# Mutating a minibinder against segregation and condensation protein B

The target was bacterial segregation and condensation protein B: MNIVSQIEALLFVSGRPMAIKRISKIVGASDVETKNAILELSKQLKTNKSGIELLQSNNEVQLVTSPEYTELLKEIVKEELSGELTRPSLEALAIIAYRGPVLKTEIEQIRGINCSLILRNLLLRELIEENTDENTVFPTYSVSSKFLRHLGVSSVREFPEYINLHNSKAIDTMLNELEKSSKPMHGSEELSV

The starting design was a 63-residue helical minibinder: SRKERYEEALEALLRSPDADKQPGKVFFFALGLAMEDKEAARRVLRRHREVEVARRVREILFG

Predicted structure:
């Protein structure tokens, strides 16, 4: 396997800074080999005049867009932040508020669709935050402290029915009572009696 | 219907003199209403713009 390509794929999927030691562990390479591969990836992106660059800070690295394309990309960023939350985004926010901390895959299980763009939008609006710990491969999501302060609550436990809705059954019921106004769910609860 | 229940609850909460002491409830019912009918949620929150929590929730949901 090409270690440079492996690192590129990891950084693409991560969508955020990733520690070099973490990358080394996943790709099965030494820290030196990993750092050299990161430098090689950076050179390849520049040589190919890619719209993507590597940004390294401290012992972390991430893929970012080239500043050369800032004006081009403003239209997409403006569109994402200028509108109201979409219904799928409101549903994701509800899941995160009541089930958080949750994995992206757990949200996708409930909604039945890919949530990468939704999560990015909620992060950009600072309504949710990403959390990591030493025991997880992928980050979890919960409502941000800025959201809680702006709303005027000290913790998600102040939401009505939090304990009940935090259990998966109640959230699923709330989303199902939206009468499947979106696409039918993946038949995940054919047994819903 | 669930939309009507959420709308009634939100209206009642926002008319209460204790609305600003119940931000979690206001958010819960505003979110539920918005998932059913975003314009209904916006109208209720805008109707009560003098209530501070209504402003905060509107800013979270609608910008």
């Amino acid at each position: 396997m090409n270690i440079v390509s492996q690192i590129e794929a990891l950084l693409f999927v991560s969508g955020r800074p990733m520690a070099i030691k973490r990358i080394s562990k996943i790709v099965g390479a030494s820290d030196v080999e990993t750092k050299n591969a990161i430098l090689e990836l950076s050179k390849q992106l520049k040589t190919n005049k890619s719209g993507i660059e590597l940004l390294q800070s401290n012992n972390e690295v991430q893929l970012v867009t080239s500043p050369e394309y800032t004006e081009l990309l403003k239209e997409i960023v403006k569109e994402e932040l200028s509108g109201e939350l979409t219904r799928p985004s409101l549903e994701a926010l509800a899941i995160i508020a009541y089930r958080g901390p949750v994995l992206k895959t757990e949200i996708e299980q409930i909604r039945g669709i890919n949530c990468s763009l939704i999560l990015r939008n909620l992060l950009l609006r600072e309504l949710i935050e990403e959390n990591t710990d030493e025991n997880t491969v992928f980050p979890t999501y919960s409502v941000s402290s800025k959201f809680l302060r702006h709303l005027g609550v000290s913790s998600v436990r102040e939401f009505p029915e939090y304990i009940n809705l935090h259990n998966s059954k109640a959230i699923d019921t709330m989303l199902n009572e939206l009468e499947k106004s979106s696409k039918p769910m993946h038949g995940s609860e054919e047994l819903s009696v | 219907s669930r939309k009507e229940r959420y709308e009634e609850a939100l209206e009642a909460l926002l008319r209460s003199p204790d609305a600003d002491k119940q931000p979690g409830k206001v958010f819960f019912f505003a979110l539920g209403l918005a998932m059913e009918d975003k314009e209904a949620a916006r109208r209720v929150l805008r109707r009560h713009r003098e209530v501070e929590v209504a402003r905060r929730v509107r800013e979270i949901l609608f910008g």

The target site combined hydrophobic side chains (Leu90, Ala94, Phe147, Leu151, Phe159, Met174, Leu178) with polar ones such as Glu84, Tyr98 and His150. Binder helix 2 lay across it, helix 3 faced Glu84, and helix 4 sat against His150. Below, residues numbered up to 63 are the binder's, and all higher numbers are the target's. Every structure and outcome was computed, with nothing measured in a lab.

## Round 1: Gly24→Ala/Phe28→His/Lys38→Arg

Gly24 only grazed the loop around Phe159, and Phe28 lay against Tyr98, Pro160 and Leu165. Lys38 contacted Glu84, Leu85 and Leu90. The mutations made a far better predicted binder, which became the working design.

Ala24 settled against Glu158 and Phe159, His28 hydrogen-bonded to Tyr98, and Arg38 kept the Glu84 salt bridge. Leu61 also gained a backbone hydrogen bond with Leu85. The added methyl and the new polar bonds may all have helped.

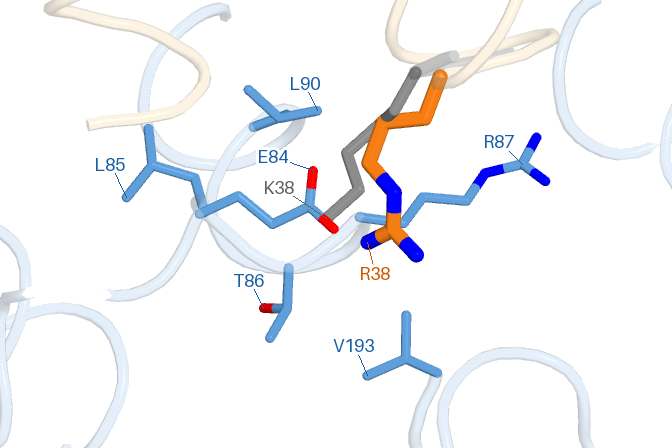
Lys38→Arg near Glu84, Leu85 and Leu90, with the old side chain gray, the new one orange and target residues blue. In every panel, a dashed line is a polar contact in that particular model; the text goes by what most predictions agree on, which may be fewer bonds.

## Round 2: Met35→Gln/Arg42→Ile/Phe62→Ile

Met35 rested on Leu90, Glu91, Ala94 and Leu178. Arg42 formed a salt bridge with Glu84, which Phe62 also touched. Predicted affinity was badly compromised.

Gln35 kept its backbone bond to Arg87 but packed only against Glu91, and both isoleucines hardly reached Glu84. Losing hydrophobic contact and a charge pair together probably explained the drop.

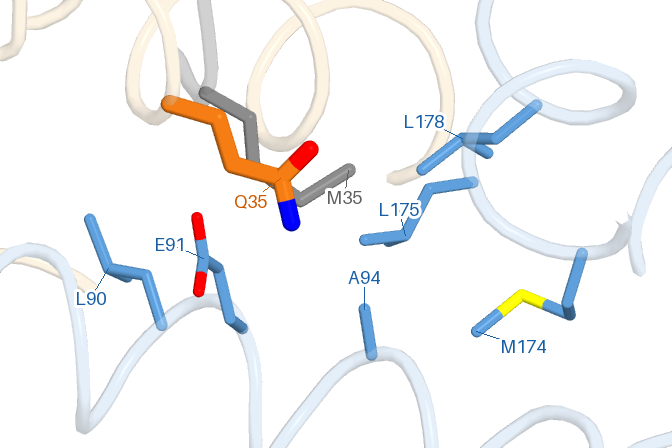
Met35→Gln among Leu90, Glu91, Ala94 and Leu178.

## Round 3: His28→Tyr/Arg38→His/Leu61→Ala

His28 bonded to Tyr98, Arg38 paired with Glu84, and Leu61 held Leu85 through its backbone. Modelled engagement was strongly impaired.

Ala61 retained the backbone bond, but Tyr28 lost the link to Tyr98 and His38 lost the salt bridge. Histidine is shorter than arginine and mostly neutral, so it was likely a weak partner for Glu84.

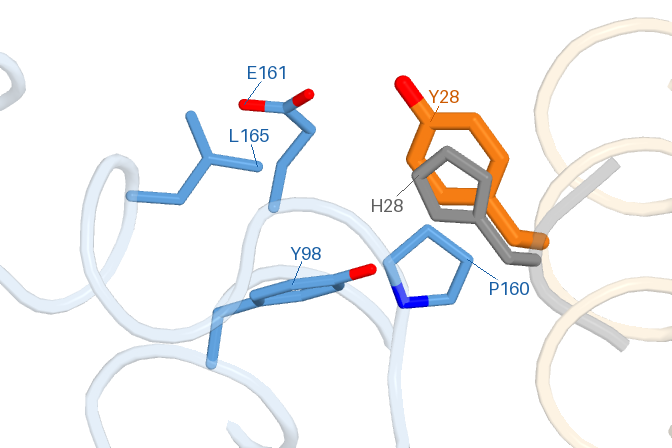
His28→Tyr beside Tyr98, Pro160 and Leu165.

## Round 4: Met35→Leu/Glu36→Trp

Met35 lay between Leu90 and Leu178, and Glu36 also leaned on Leu178. The pair made a better predicted binder and was carried forward.

Leu35 kept Leu90, Glu91 and Leu178 while giving up Ala94, and Trp36 spread over Leu178 and Ser181. The leucine may have fitted more snugly, or removing a charge beside Leu178 may have helped.

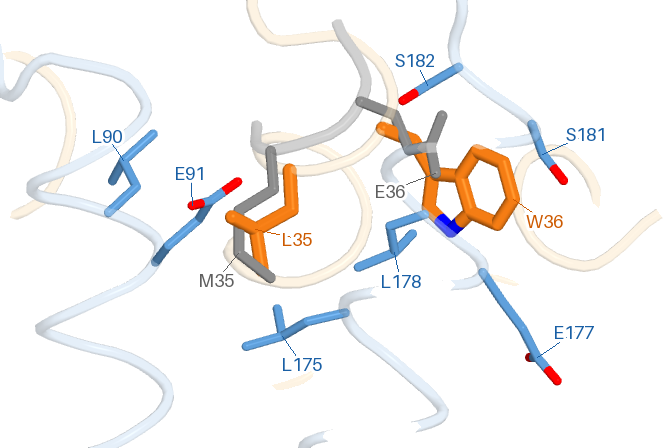
Met35→Leu/Glu36→Trp near Leu90, Leu178 and Ser181.

## Round 5: Tyr6→Asn/Ile60→Ala/Leu61→Met

Tyr6 brushed Met174, Ile60 nestled against Leu127, Phe147, His150 and Leu151, and Leu61 had its backbone bond to Leu85. Computed affinity fell sharply.

Asn6 made no stable contact, while Met61 kept the bond and reached Leu90. Ala60 touched only Phe147, making an underfilled hydrophobic patch the likeliest cause.

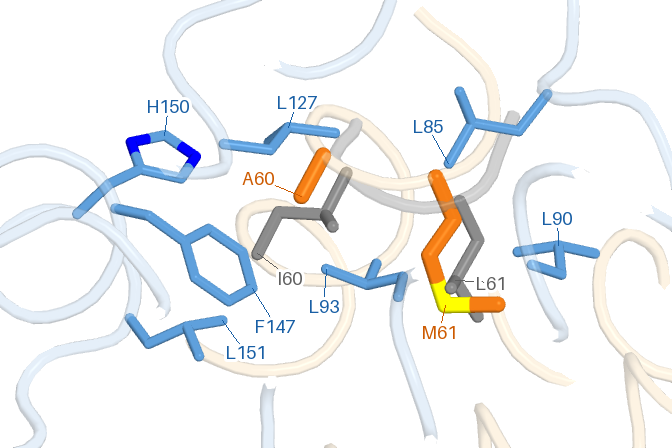
Ile60→Ala/Leu61→Met with Leu85, Leu90, Leu127, Phe147 and Leu151.

## Round 6: Tyr6→Met/Ala24→Lys/Val57→Phe

Ala24 sat against Glu158 and Phe159, whereas Tyr6 and Val57 only skimmed Met174 and Leu151, respectively. Engagement was predicted to be severely impaired.

The variant could not be placed reliably on the target, so its contacts were unknown. Lysine may have been too long for a spot that a methyl already reached, and Phe57 may have crowded the binder's own helices.

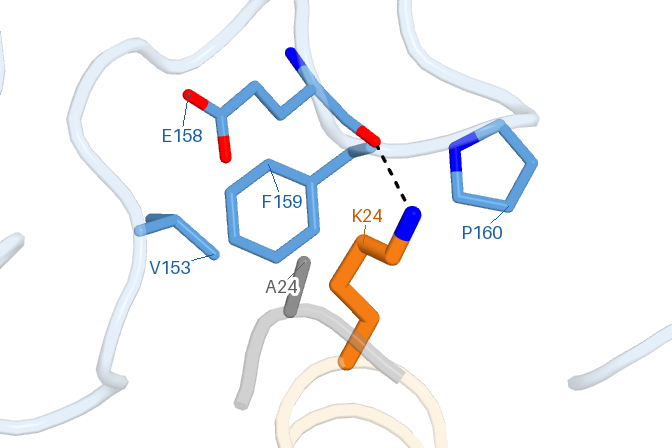
Ala24→Lys by Val153, Glu158, Phe159 and Pro160.

## Round 7: Arg2→His/Leu35→Lys/Phe62→Asn

Arg2 paired with Glu177, Leu35 contacted Leu90, Glu91 and Leu178, and Phe62 covered Glu84. These mutations made a much poorer predicted binder.

No dependable pose emerged. A positive charge between two target leucines was plausibly costly even with Glu91 nearby, and His2 probably weakened the Glu177 pairing.

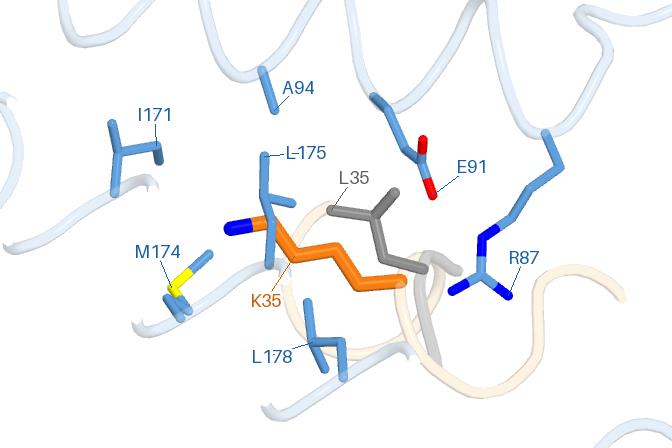
Leu35→Lys, overlaid on the earlier design's pose, near Arg87, Glu91 and Leu178.

## Round 8: Ala24→Leu/His28→Trp/Leu61→Lys

Ala24 and His28 met the target at Glu158 to Pro160, with His28 also bonding to Tyr98. Leu61 bonded to the Leu85 backbone. Predicted affinity was heavily compromised.

The binding mode was uncertain. Two larger side chains one helical turn apart could have pushed helix 2 off the loop, though Lys61 was also a suspect.

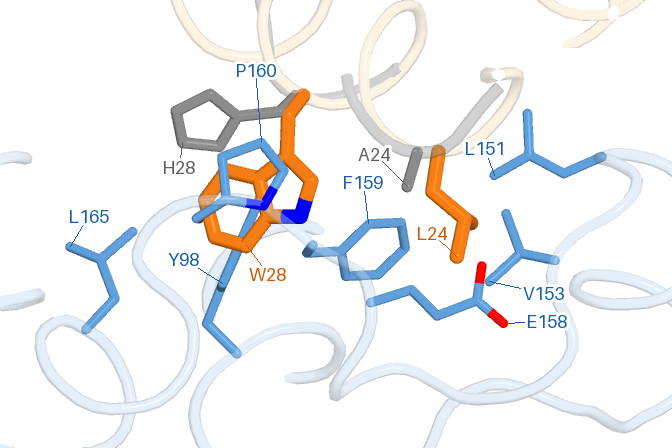
His28→Trp/Ala24→Leu, overlaid on the earlier design's pose, near Tyr98, Phe159 and Pro160.

## Round 9: Arg56→Trp/Leu61→Gln/Phe62→Tyr

Arg56 hydrogen-bonded to the backbone of His150 and Leu151, while Leu61 and Phe62 lay along Leu85 and Glu84. Modelled engagement suffered greatly.

The complex had no trustworthy arrangement. Arginine can donate hydrogen bonds to several exposed carbonyls at a helix end, which tryptophan probably could not reproduce.

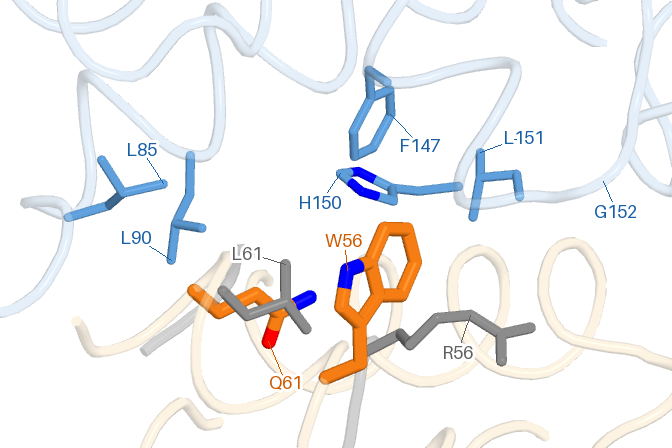
Arg56→Trp/Leu61→Gln with Leu85, His150 and Leu151.

## Round 10: Arg56→His/Glu59→Gln/Leu61→Lys

Arg56 and Glu59 both hydrogen-bonded to His150, and Leu61 to Leu85. The result was a far poorer predicted binder.

Its placement was again unreliable. Shortening residue 56 and neutralizing residue 59 may have loosened the hold on His150, but Lys61 had appeared in round 8 too and could have contributed.

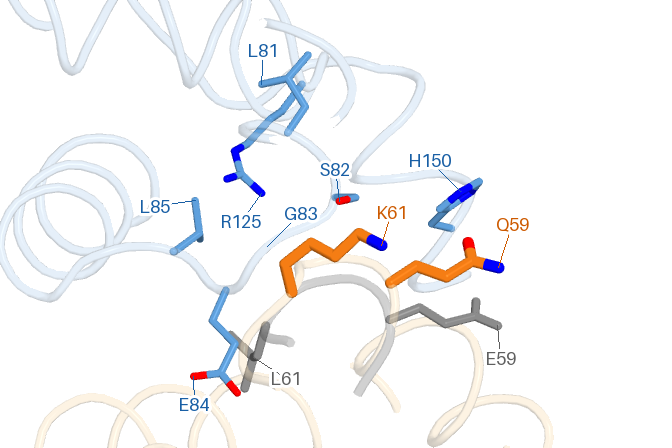
Leu61→Lys/Glu59→Gln near Glu84, Leu85 and His150.

## Round 11: Gly32→Met/Trp36→Thr/Leu61→Tyr

Gly32 scarcely reached Leu178, Trp36 covered Leu178 and Ser181, and Leu61 had just its backbone bond. Predicted affinity improved, and this became the working design.

Met32 packed against Met174. Thr36 kept Leu178 and formed a backbone hydrogen bond with Lys183, while Tyr61 added Leu90 to its Leu85 bond. Elsewhere, Tyr6 reached Leu178 and Asp37 reached Lys183. Fuller coverage of the Met174 helix was a plausible reason, although no mutation was tested alone.

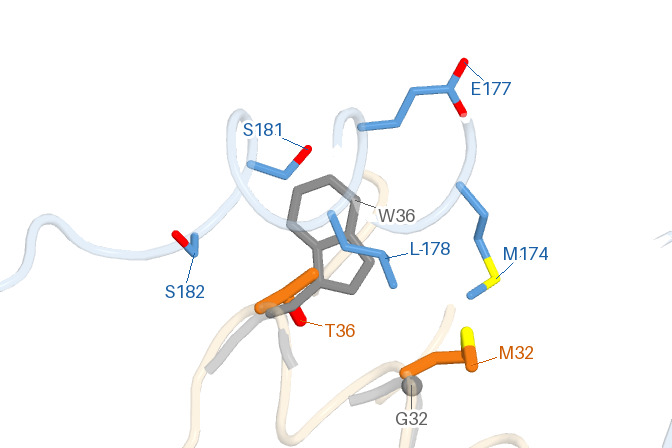
Trp36→Thr/Gly32→Met along Met174, Leu178 and Ser181.

## Round 12: His28→Asn/Leu35→Val/Glu59→Tyr

His28 bonded to Tyr98, Leu35 now packed against Arg87, Leu90 and Leu178, and Glu59 bonded to His150. Engagement was expected to be greatly impaired.

With no credible pose, the cause stayed open. Valine may have been too short to span the two leucines, and both hydrogen bonds were put at risk.

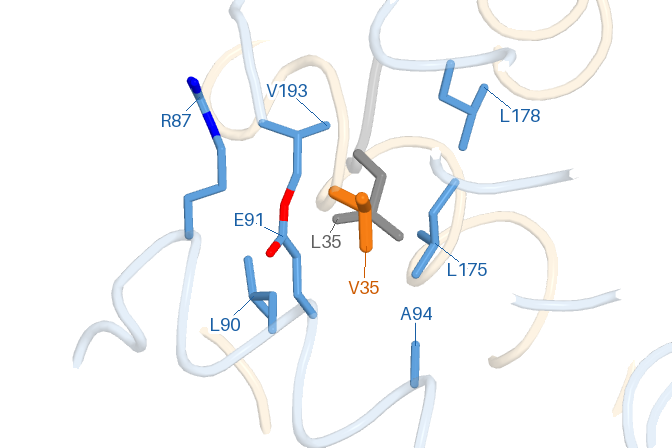
Leu35→Val among Arg87, Leu90 and Leu178.

## Round 13: Ala24→His/His28→Tyr/Leu35→Asp

These helix 2 residues touched Glu158 and Phe159, Tyr98 and Pro160, and the Leu90/Leu178 patch, respectively. The trio made a much poorer predicted binder.

No convincing complex was obtained. Asp35 would have put a carboxylate among leucines and near Glu91, while His24 and Tyr28 may have crowded the loop.

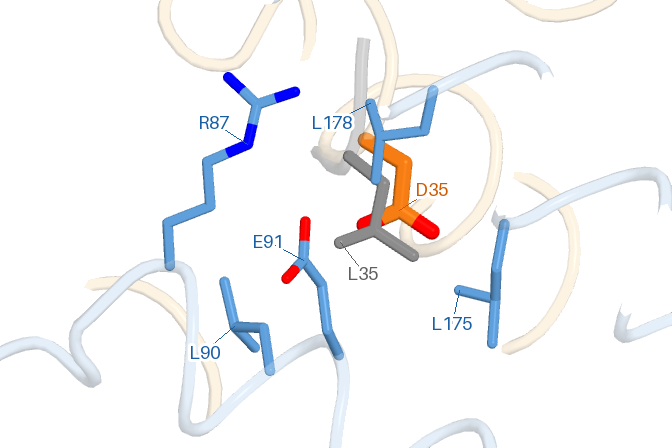
Leu35→Asp beside Arg87, Leu90, Glu91 and Leu178.

## Round 14: Phe27→Leu/Leu35→Asn/Thr36→Gln

Phe27 sat among Phe147, Leu151 and Phe159. Leu35 and Thr36 shared Leu178, and Thr36 also bonded to Lys183. Computed affinity was severely compromised.

The pose was too uncertain to read. Leu27 gave up a ring in an aromatic cluster and Asn35 was polar, so two hydrophobic anchors were probably weakened at once.

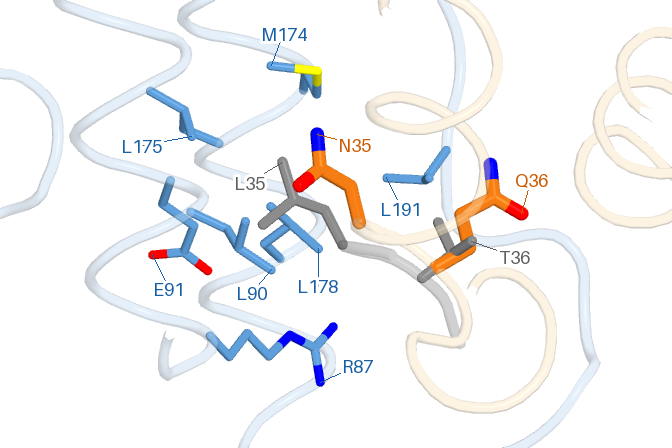
Leu35→Asn/Thr36→Gln near Arg87, Leu90 and Leu178.

## Round 15: Met32→Ala/Leu35→Arg/Arg42→Glu

Met32 touched Met174, Leu35 lay against Arg87 and the two leucines, and Arg42 paired with Glu84. Predicted engagement was strongly impaired.

The binder found no well-defined position. Arg35 near Arg87 and Glu42 near Glu84 could each have caused like-charge repulsion, and Ala32 was probably too short to reach Met174.

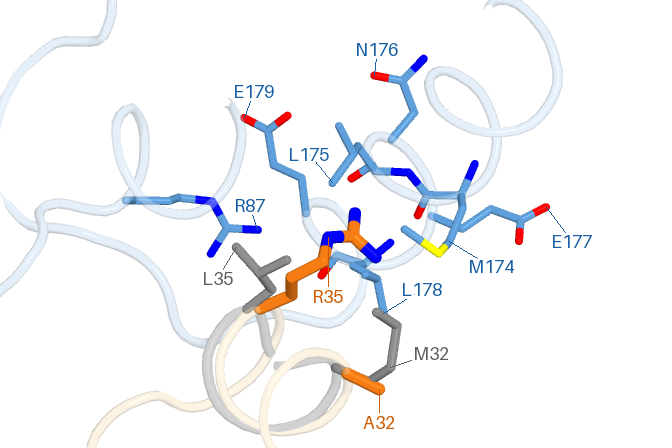
Leu35→Arg/Met32→Ala, overlaid on the earlier design's pose, near Arg87, Met174 and Leu178.

## Round 16: Ala24→Gly/Leu35→Ile

Ala24 rested on Glu158 and Phe159, and Leu35 both packed against Arg87 and bonded to it through its backbone. The pair made a poorer predicted binder, though by less than the earlier losses.

Gly24 was left only grazing the loop. Ile35 kept Leu90 and Leu178 and picked up Glu91, but lost both Arg87 interactions. Either the missing methyl or isoleucine's branching next to the backbone could have been responsible.

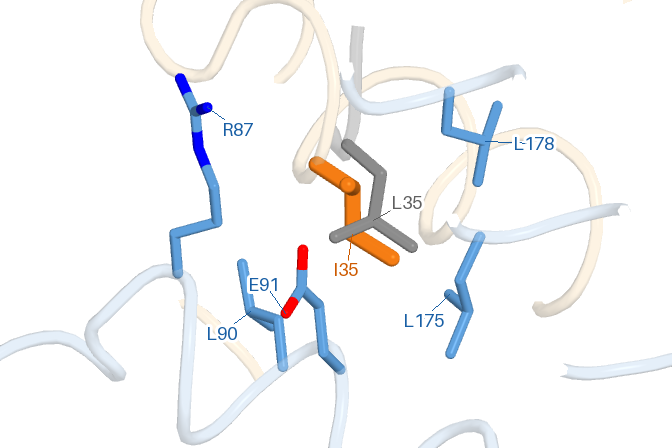
Leu35→Ile with Arg87, Leu90, Glu91 and Leu178.

## Round 17: Ala24→Gly/Thr36→Glu/Ile60→Val

Ala24 touched Glu158 and Phe159, Thr36 held Leu178 and Lys183, and Ile60 contacted Leu127, Phe147 and His150. Modelled affinity dropped steeply.

Gly24 again lost its packing, Glu36 traded the Lys183 backbone bond for a hydrogen bond to Ser181, and Val60 no longer reached His150. Several small losses probably added up.

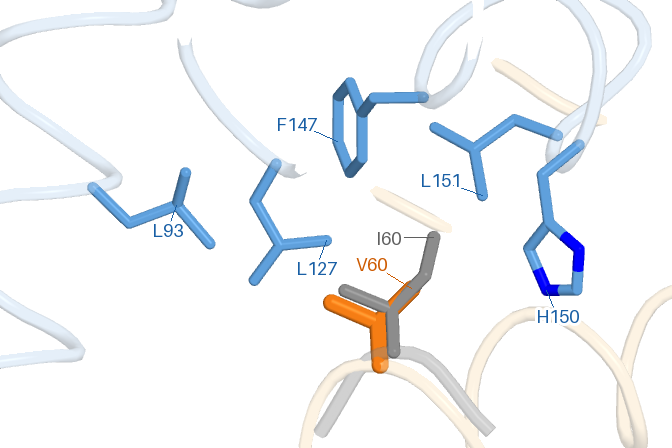
Ile60→Val near Leu127, Phe147 and His150.

## What this target wants from a binder

The best design overall came from round 11 and was predicted to bind far better than the start, with a confidently modelled interface. It carried Gly24→Ala/Phe28→His/Gly32→Met/Met35→Leu/Glu36→Thr/Lys38→Arg/Leu61→Tyr.

Its sequence was: SRKERYEEALEALLRSPDADKQPAKVFHFALMLALTDREAARRVLRRHREVEVARRVREIYFG

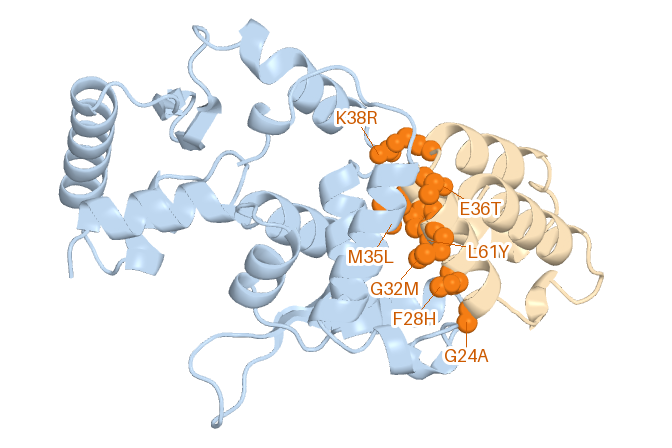
The whole final complex, with the target pale blue, the binder pale orange and side chains that differ from the start as orange spheres.

Because mutations always came in groups, the preferences at single positions are inferences. The predictions favored a largely hydrophobic helix 2 face: a small Ala24 against Phe159, an aromatic Phe27 among Phe147, Leu151 and Phe159, Met32 on Met174, and Leu35 between Leu90 and Leu178. Thr36 also rested on Leu178. On helix 4, they favored the full bulk of Ile60 against Leu127 and Phe147, and Tyr61 on Leu90 with its backbone bonded to Leu85.

Around that core, they favored matched polar partners: His28 for Tyr98, Arg38 and Arg42 for Glu84, Arg56 and Glu59 for His150, Arg2 for Glu177, and Asp37 for Lys183.

The predictions went against variants with polar, charged or beta-branched residues at 35, glycine or large side chains at 24, smaller ones at 60, or lost positive charges facing Glu84.